# Fitting a nanobody to a starfish PTB domain

Nonpolar side chains gain from being buried, whereas charged groups and backbone amides pay for leaving water unless they find new partners. A binder faced both demands on this target, an IRS-type PTB domain-containing protein from starfish (Asteroidea). The site combined helical leucines and an isoleucine with strand edges and scattered acidic and basic residues.

The binder was a 120-residue nanobody, and each mutant was compared with the reference, meaning the best design up to that point. All structures and binding effects were computed, not measured, and may be mistaken. Numbering runs sequentially along each chain, without an antibody scheme.

Target sequence: MGGQQSTNGTDAYKVDIFGDSMRKKFDRGELKVTATHLCFVGAKNNFEWPLGDLKRFGQGKKVFSVELLDHNDILNTREVIFRSKSAQVICEDFREKLAALEESISRPAPETAPMVEAVS

Starting nanobody: EVQLVESGGGLVQPGGSLRLSCTTSTSISIFRSLGWYRQAPGKQRELVASISSRGSTNYADSMKGRFTISRDNARNTVFLEMNNLTTEDTAVYYCNASLNLARSGPKDYWGQGTQVTVSS

This is the structural model for those sequences.
Amino acid sequence: MGGQQSTNGTDAYKVDIFGDSMRKKFDRGELKVTATHLCFVGAKNNFEWPLGDLKRFGQGKKVFSVELLDHNDILNTREVIFRSKSAQVICEDFREKLAALEESISRPAPETAPMVEAVS
Amino acid sequence: EVQLVESGGGLVQPGGSLRLSCTTSTSISIFRSLGWYRQAPGKQRELVASISSRGSTNYADSMKGRFTISRDNARNTVFLEMNNLTTEDTAVYYCNASLNLARSGPKDYWGQGTQVTVSS
């Protein structure tokens, strides 16, 4: 069962969220990776980051992490760490959503590959 | 490939108003920044206004109070409302969108431009 539940094509994962120190959990809640955003809903805090605001990501044994382009003042960090038994599944889900986004922005426009001549 | 299509330009008398629209081929919620730039004959392209994924706006000083940027995520559209136009606002106006992808880095997209002409 883990901490995930598939509804409408977006899984939710149970996570602890950490800011600038792994010594003290900042909050506990659910993480979702959507086609466009990384979303955390916690007991006291909600965070939402567009995938386009993330500089890099990483994975450890029970940790998934992202580096933000902008410092988050509430978490007091640019590196957000999620601890979860589902960390590897979360990272796989994130990688898939990121790859899908990358493909959607690199494809030729839907009207045609050579619509170019009609427009320019 | 991301396409940005501007519309709403044209000829207007001084003191008049125009509303520019920029429609994207992808969801605009994926972008870190959406904005409008302009380039008048013989001048360098300059920022007019930008809006972040969270709705934070930034305006060039000379546009404050006259121009308003806004976004409609449901219609994948960003707007520029221009009021109190003068001949100095005559330029080609360009829509811009940018994001950063965690593995492939920054991406930057431009529309073809729409002409705004303010004639006395």

## CDR3 and the target's helices

The first mutant was Ser29Thr/Leu101Trp. The binder's Ser29, in CDR1, had grazed the target's Thr36, His37 and Pro50, while its Leu101, in CDR3, lay against the target's Leu98, Leu101, Glu102 and Ile105. Predicted binding fell far behind that of the reference. No reliable pose emerged. Tryptophan may have been too bulky for that helical surface, though the two swaps could not be judged separately.

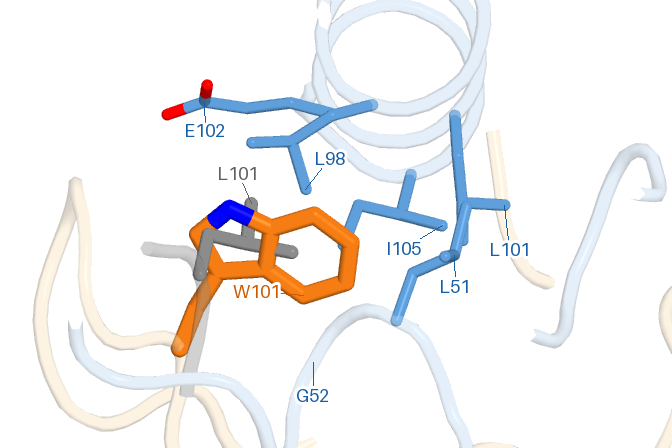
Leu101Trp, with the old side chain in gray, the new one in orange and target residues, including Leu98, Leu101 and Ile105, in blue. Each close-up shows one of several predicted models, with close polar atoms joined by dashes; the text counts only contacts that most of the models share.

## CDR1 and the target's aspartates

Arg32Lys altered a CDR1 arginine that formed salt bridges with the target's Asp53 and Asp70 and rested against Asp53 and Leu69. The swap decreased predicted affinity. Lysine kept only the Leu69 contact. Its charge was the same, so arginine's longer reach and broad guanidinium group probably mattered in this pose.

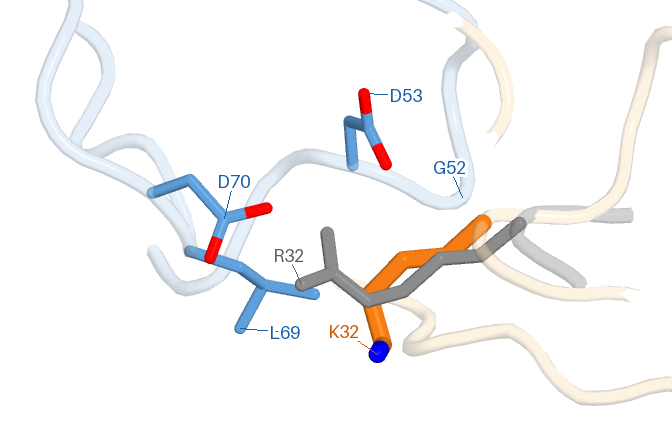
Arg32Lys beside the target's Asp53, Leu69 and Asp70.

Arg32Tyr put an aromatic ring in place of the same salt-bridging arginine. This mutant was predicted to bind less tightly than the reference. Tyrosine still lay against the target's Asp53 and Leu69, suggesting that packing could not compensate for the missing charge pairs.

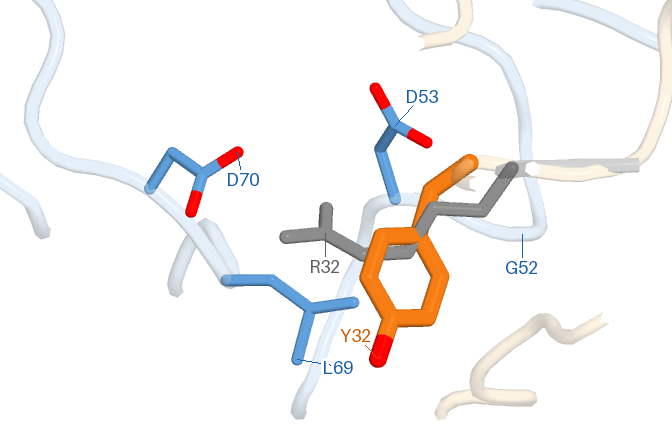
Arg32Tyr with the target's Asp53, Leu69 and Asp70.

Arg32Ile offered those aspartates a short, branched hydrocarbon instead. The computed effect was strongly unfavorable, and the binder could not be placed with confidence. Besides removing the salt bridges, branching next to the backbone may have disturbed the loop.

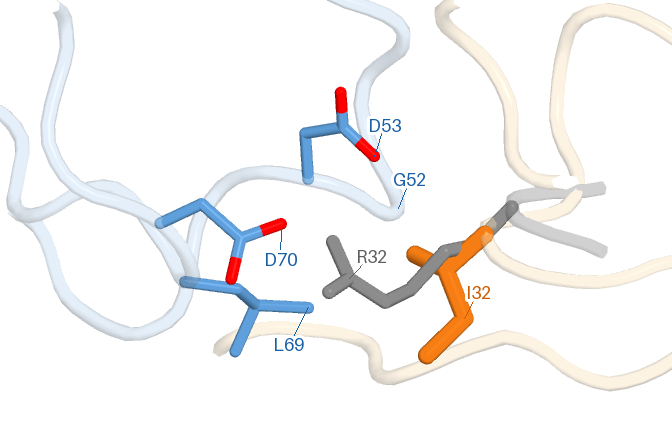
Arg32Ile near the target's Gly52, Asp53, Leu69 and Asp70.

## The surface around target Gly52 and Leu69

Asn100Ile changed a CDR3 residue that touched the target's Leu69, hydrogen-bonded to the backbone of Leu54 and paired backbone to backbone with Gly52. The mutant was modelled as by far the weaker binder, with no dependable pose. Isoleucine's side chain cannot hydrogen-bond, and its branched beta carbon may have fitted poorly so near the target's backbone.

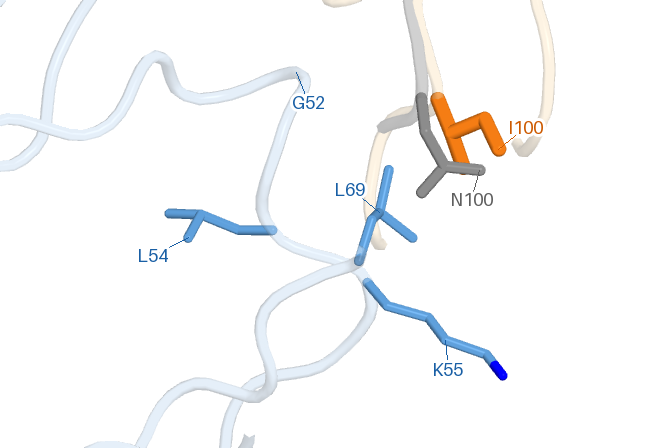
Asn100Ile beside the target's Gly52, Leu54, Lys55 and Leu69.

Ser53Lys lengthened a CDR2 residue that had only brushed the target's Pro50 and Asp53. Predicted binding trailed that of the reference. The pose shifted, and lysine met both residues while forming salt bridges with Asp53 and Asp70. These contacts did not explain the loss, although competition with the binder's Arg32 for the same aspartates was one possibility.

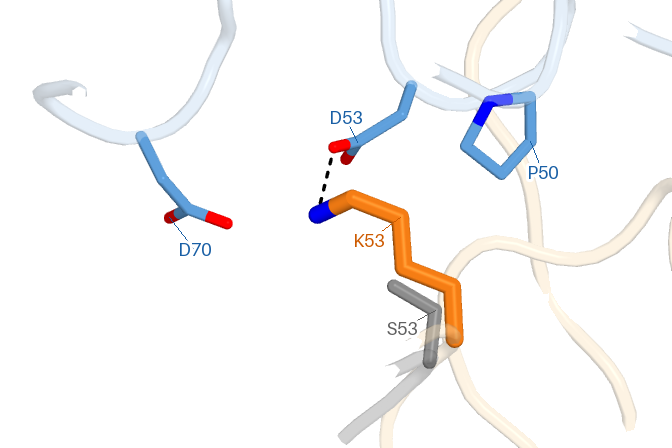
Ser53Lys with the target's Pro50, Asp53 and Asp70.

Arg32Leu/Ala102Leu replaced both the binder's aspartate-pairing arginine and a CDR3 alanine that sat against the target's Arg56 and Phe57. Together the swaps sharply decreased predicted affinity, leaving no credible pose. Every earlier replacement of Arg32 had been costly, so the result said little about leucine at binder position 102.

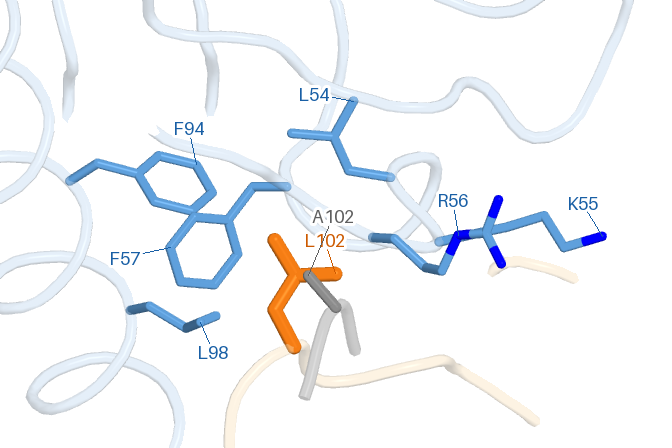
Ala102Leu among target residues including Arg56, Phe57, Phe94 and Leu98.

Arg32Asn tried a small, neutral amide where arginine had reached the target's Asp53 and Asp70. It was expected to bind less tightly than the reference. Asparagine touched only Leu69, and presumably lacked both the length and the charge to engage the aspartates.

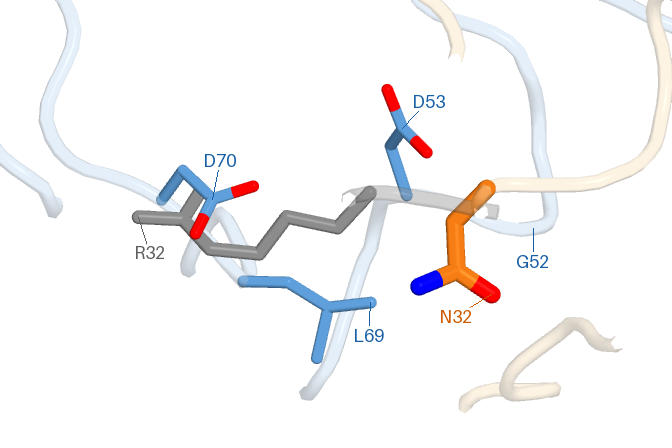
Arg32Asn near the target's Asp53, Leu69 and Asp70.

Asn100Leu/Lys107Arg made two swaps in CDR3. The binder's Asn100 had bonded to the target's backbone at Gly52 and Leu54 and touched Leu69, whereas Lys107 had no lasting partner. The computed effect was favorable, and this mutant became the reference.

The pose shifted. The binder's Leu100 lay against the target's Lys55 and Leu69, and its Arg107 grazed Ser106. Binder Ser29 and Ser53 gained hydrogen bonds to the backbone of target Gly52. Meanwhile, binder Ile30 left target Thr36, and binder Arg32 lost its Asp53 salt bridge and its packing on Leu69. Leucine branches farther from the backbone than isoleucine, which might explain their different fates, but neither swap was tested alone.

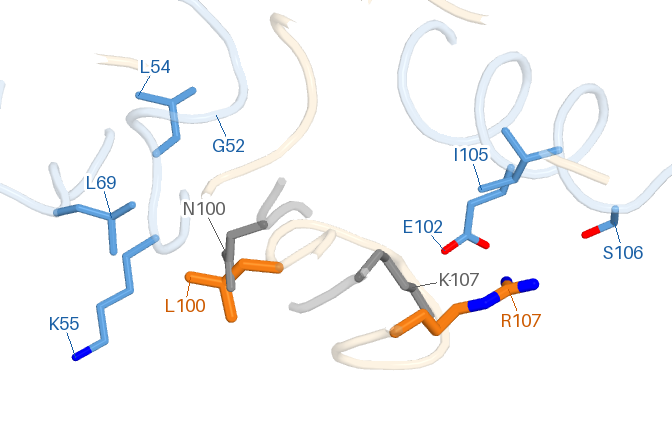
Asn100Leu/Lys107Arg with target residues including Lys55, Leu69, Glu102 and Ser106.

## The helical face around target Leu98

In the new reference, the binder's Arg103 lay against the target's Glu102, making a salt bridge and a backbone hydrogen bond with it. Arg103Pro was modelled as the stronger binder and was carried forward. The pose moved again, with proline settling against the target's Leu98, Ala99 and Glu102, while binder Ser53 lost its bond to the Gly52 backbone. The compact ring probably suited this helical surface and may also have stiffened CDR3.

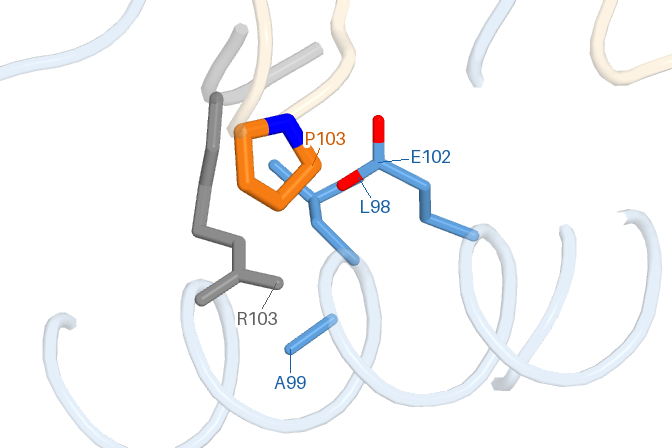
Arg103Pro against the target's Leu98, Ala99 and Glu102.

Leu101Glu placed an acid where the binder's leucine now nestled among the target's Leu54, Lys55, Phe94 and Leu98. Predicted binding fell far short of the reference's. In a shifted pose, glutamate made only a backbone-to-backbone hydrogen bond with Lys55, and the binder's Pro103 lost its hold on the helix. New CDR1 and CDR2 contacts did not compensate, probably because this largely nonpolar pocket could not accommodate a carboxylate.

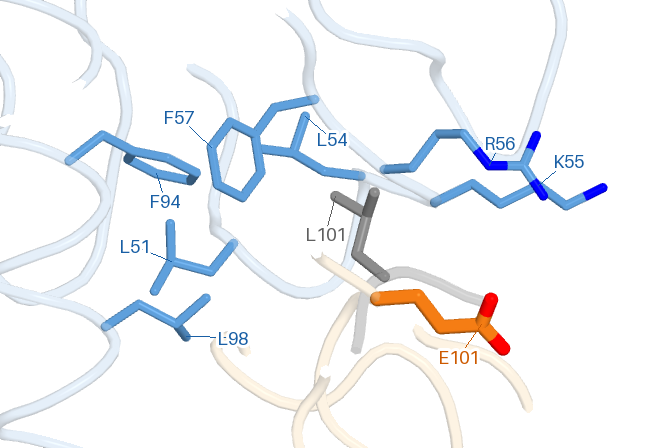
Leu101Glu among target residues including Leu54, Lys55, Phe94 and Leu98.

Ser53Arg/Pro103Met replaced a binder serine that touched the target's Gly52 and hydrogen-bonded to Asp53, along with the proline on Leu98, Ala99 and Glu102. The pair greatly decreased predicted affinity, and no trustworthy pose was found. Crowding near Gly52 or loss of proline's rigidity could have been responsible.

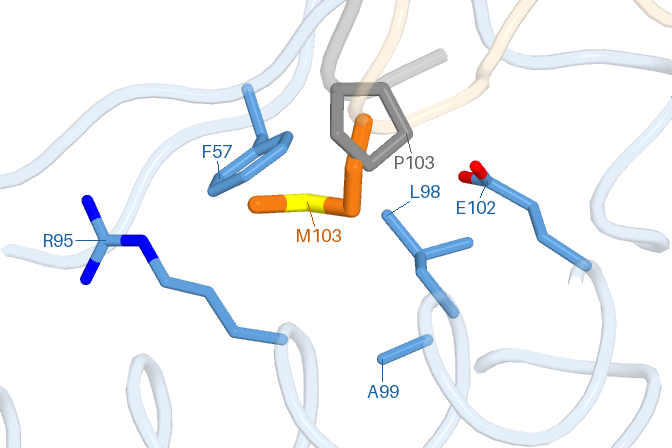
Pro103Met with target residues including Leu98, Ala99 and Glu102.

## Target Glu102 and Ile105

Tyr109Phe removed the hydroxyl from a CDR3 ring resting on the target's Ile105. The mutant was predicted to bind more tightly and became the reference. Phenylalanine kept that contact. Elsewhere, binder Ser29 gained a backbone pairing with target Leu51 and binder Leu100 regained Leu69, while Pro103 lost Ala99. A less polar ring may have suited the isoleucine better, though the benefit could also have come from those distant adjustments.

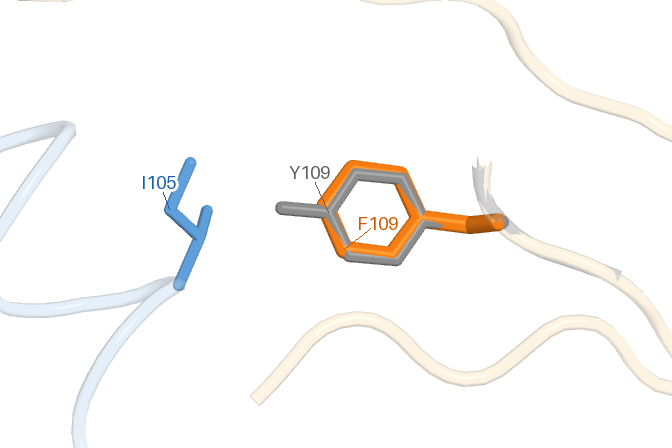
Tyr109Phe beside the target's Ile105, with the previous binder laid onto the new pose.

Ser104Thr added a methyl group to a binder serine that hydrogen-bonded to the target's Glu102 through both side chain and backbone. The computed effect was neutral, so serine stayed. Threonine kept a hydrogen bond and packed against Glu102 but lost the backbone bond, apparently an even trade.

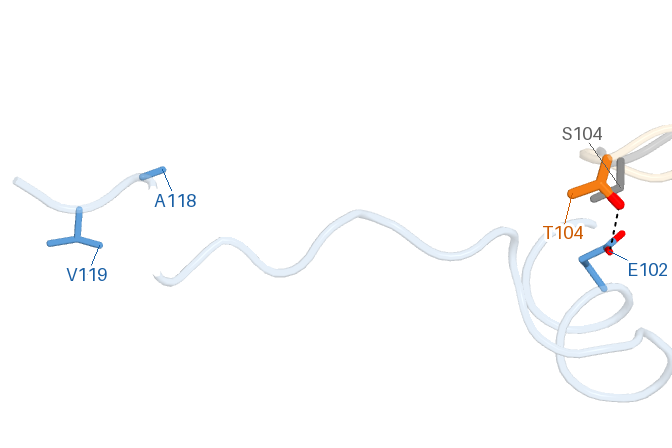
Ser104Thr with the target's Glu102, Ala118 and Val119.

## The loops around target Gly52 and the neighboring helix

Phe31Leu shrank a CDR1 residue that made only glancing contact with the target's Gly52. The mutant was modelled as much the weaker binder. Leucine grazed Gly52 too, and binder Arg32 gained contact with target Leu69, but binder Ser29 lost its backbone bond to Leu51. Direct contacts hardly accounted for so large a loss; the aromatic ring may have supported CDR1's shape.

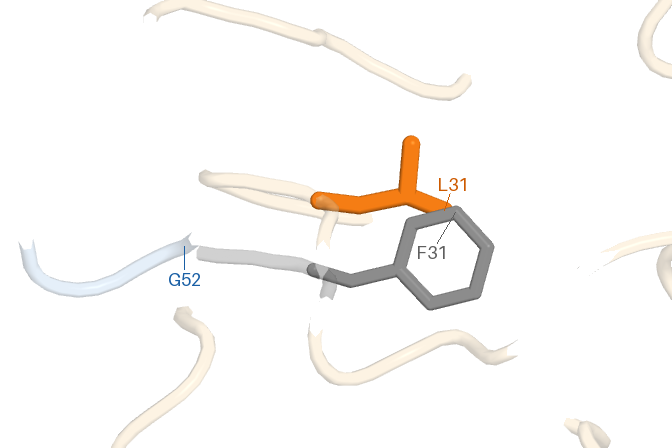
Phe31Leu near the target's Gly52.

Leu100Pro changed the binder leucine lying against the target's Lys55 and Leu69. Predicted binding lagged far behind the reference's, without a convincing pose. Proline restricts the backbone and lacks an amide hydrogen, so it may have bent CDR3 unsuitably here, despite helping at position 103.

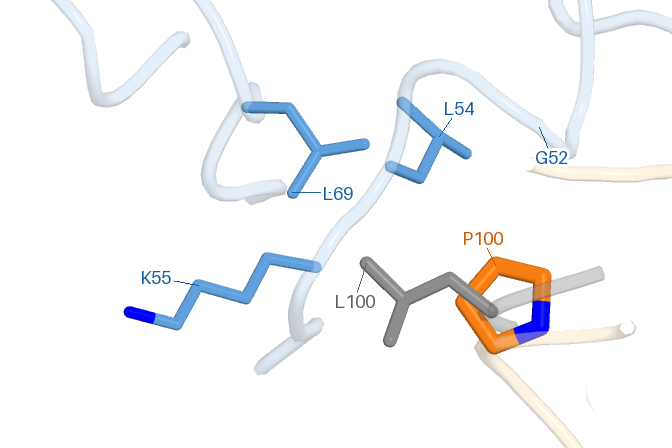
Leu100Pro beside the target's Gly52, Leu54, Lys55 and Leu69.

Ser104Tyr/Arg107Asn altered two binder partners of the target's Glu102: the hydrogen-bonding serine, and the arginine that by now formed a salt bridge with it and leaned on Ile105. The swaps steeply decreased predicted affinity, and the binder's placement became unreliable. Tyrosine's bulk, the lost charge or both may have disrupted this contact.

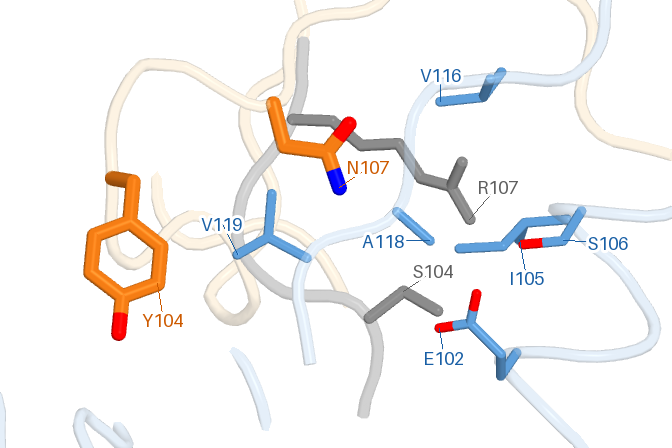
Ser104Tyr/Arg107Asn laid onto the earlier design's pose, with target residues including Glu102, Ile105 and Ser106.

Ser29Ala removed the hydroxyl from a binder residue whose backbone paired with the target's Leu51 and Gly52. It was expected to bind about as tightly as the reference and was not retained. The backbone bonds survived, suggesting that the hydroxyl contributed little, and binder Glu1 gained contact with the target's Arg107.

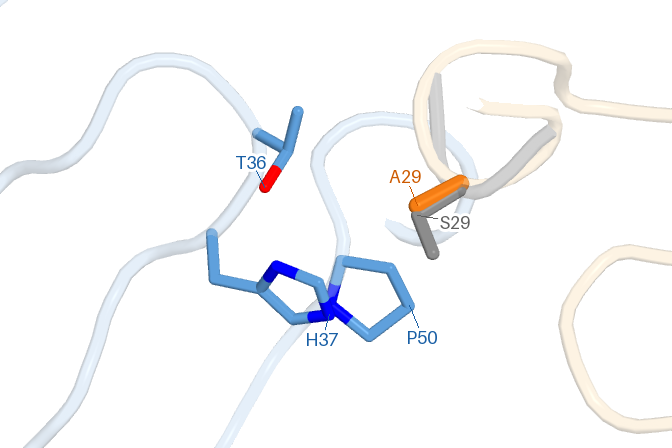
Ser29Ala with the target's Thr36, His37 and Pro50.

Arg32Met replaced a binder arginine that now merely brushed the target's Gly52 and Leu69. The computed effect was neutral, and arginine stayed. Methionine rested against Leu69. Unlike the earlier swaps here, this one had no salt bridges to break, which probably explained the tolerance.

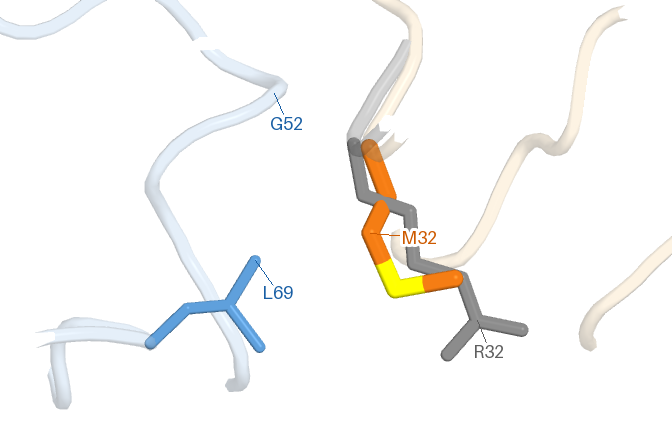
Arg32Met beside the target's Gly52 and Leu69.

## The assembled interface

The best design carried Asn100Leu/Arg103Pro/Lys107Arg/Tyr109Phe. It was predicted to bind far better than the starting nanobody, with a confidently modelled interface.

Final nanobody: EVQLVESGGGLVQPGGSLRLSCTTSTSISIFRSLGWYRQAPGKQRELVASISSRGSTNYADSMKGRFTISRDNARNTVFLEMNNLTTEDTAVYYCNASLLLAPSGPRDFWGQGTQVTVSS

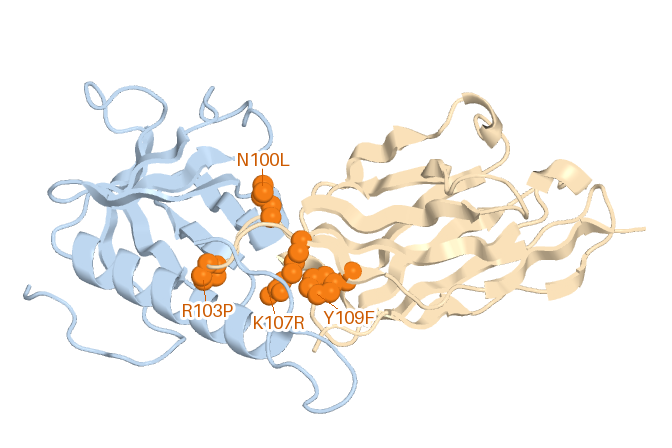
The whole final complex, with the target in pale blue, the binder in pale orange and side chains that differ from the start as orange spheres.

## What the target asks of a binder

The predictions favored a nonpolar center supplied by CDR3: leucine at binder position 101 against the target's Leu54, Phe94 and Leu98, leucine at 100 against Lys55 and Leu69, proline at 103 on the helix, and phenylalanine at 109 on Ile105. Beside that center, the target's Glu102 was well served by a small hydroxyl-bearing residue at binder position 104 and an arginine at 107.

The modelled grip on the target's Leu51 and Gly52 relied on the backbone of binder residue 29, where serine or alanine sufficed. Phenylalanine at 31 and serine at 53 were worth keeping, while arginine at 32 seemed to matter only when the pose let it bridge the target's aspartates.

The predictions argued against an acid at binder position 101, isoleucine or proline at 100, and long basic side chains at 53. Bulky aromatics at 101 and 104 were also suspect, though each was tested only alongside another swap.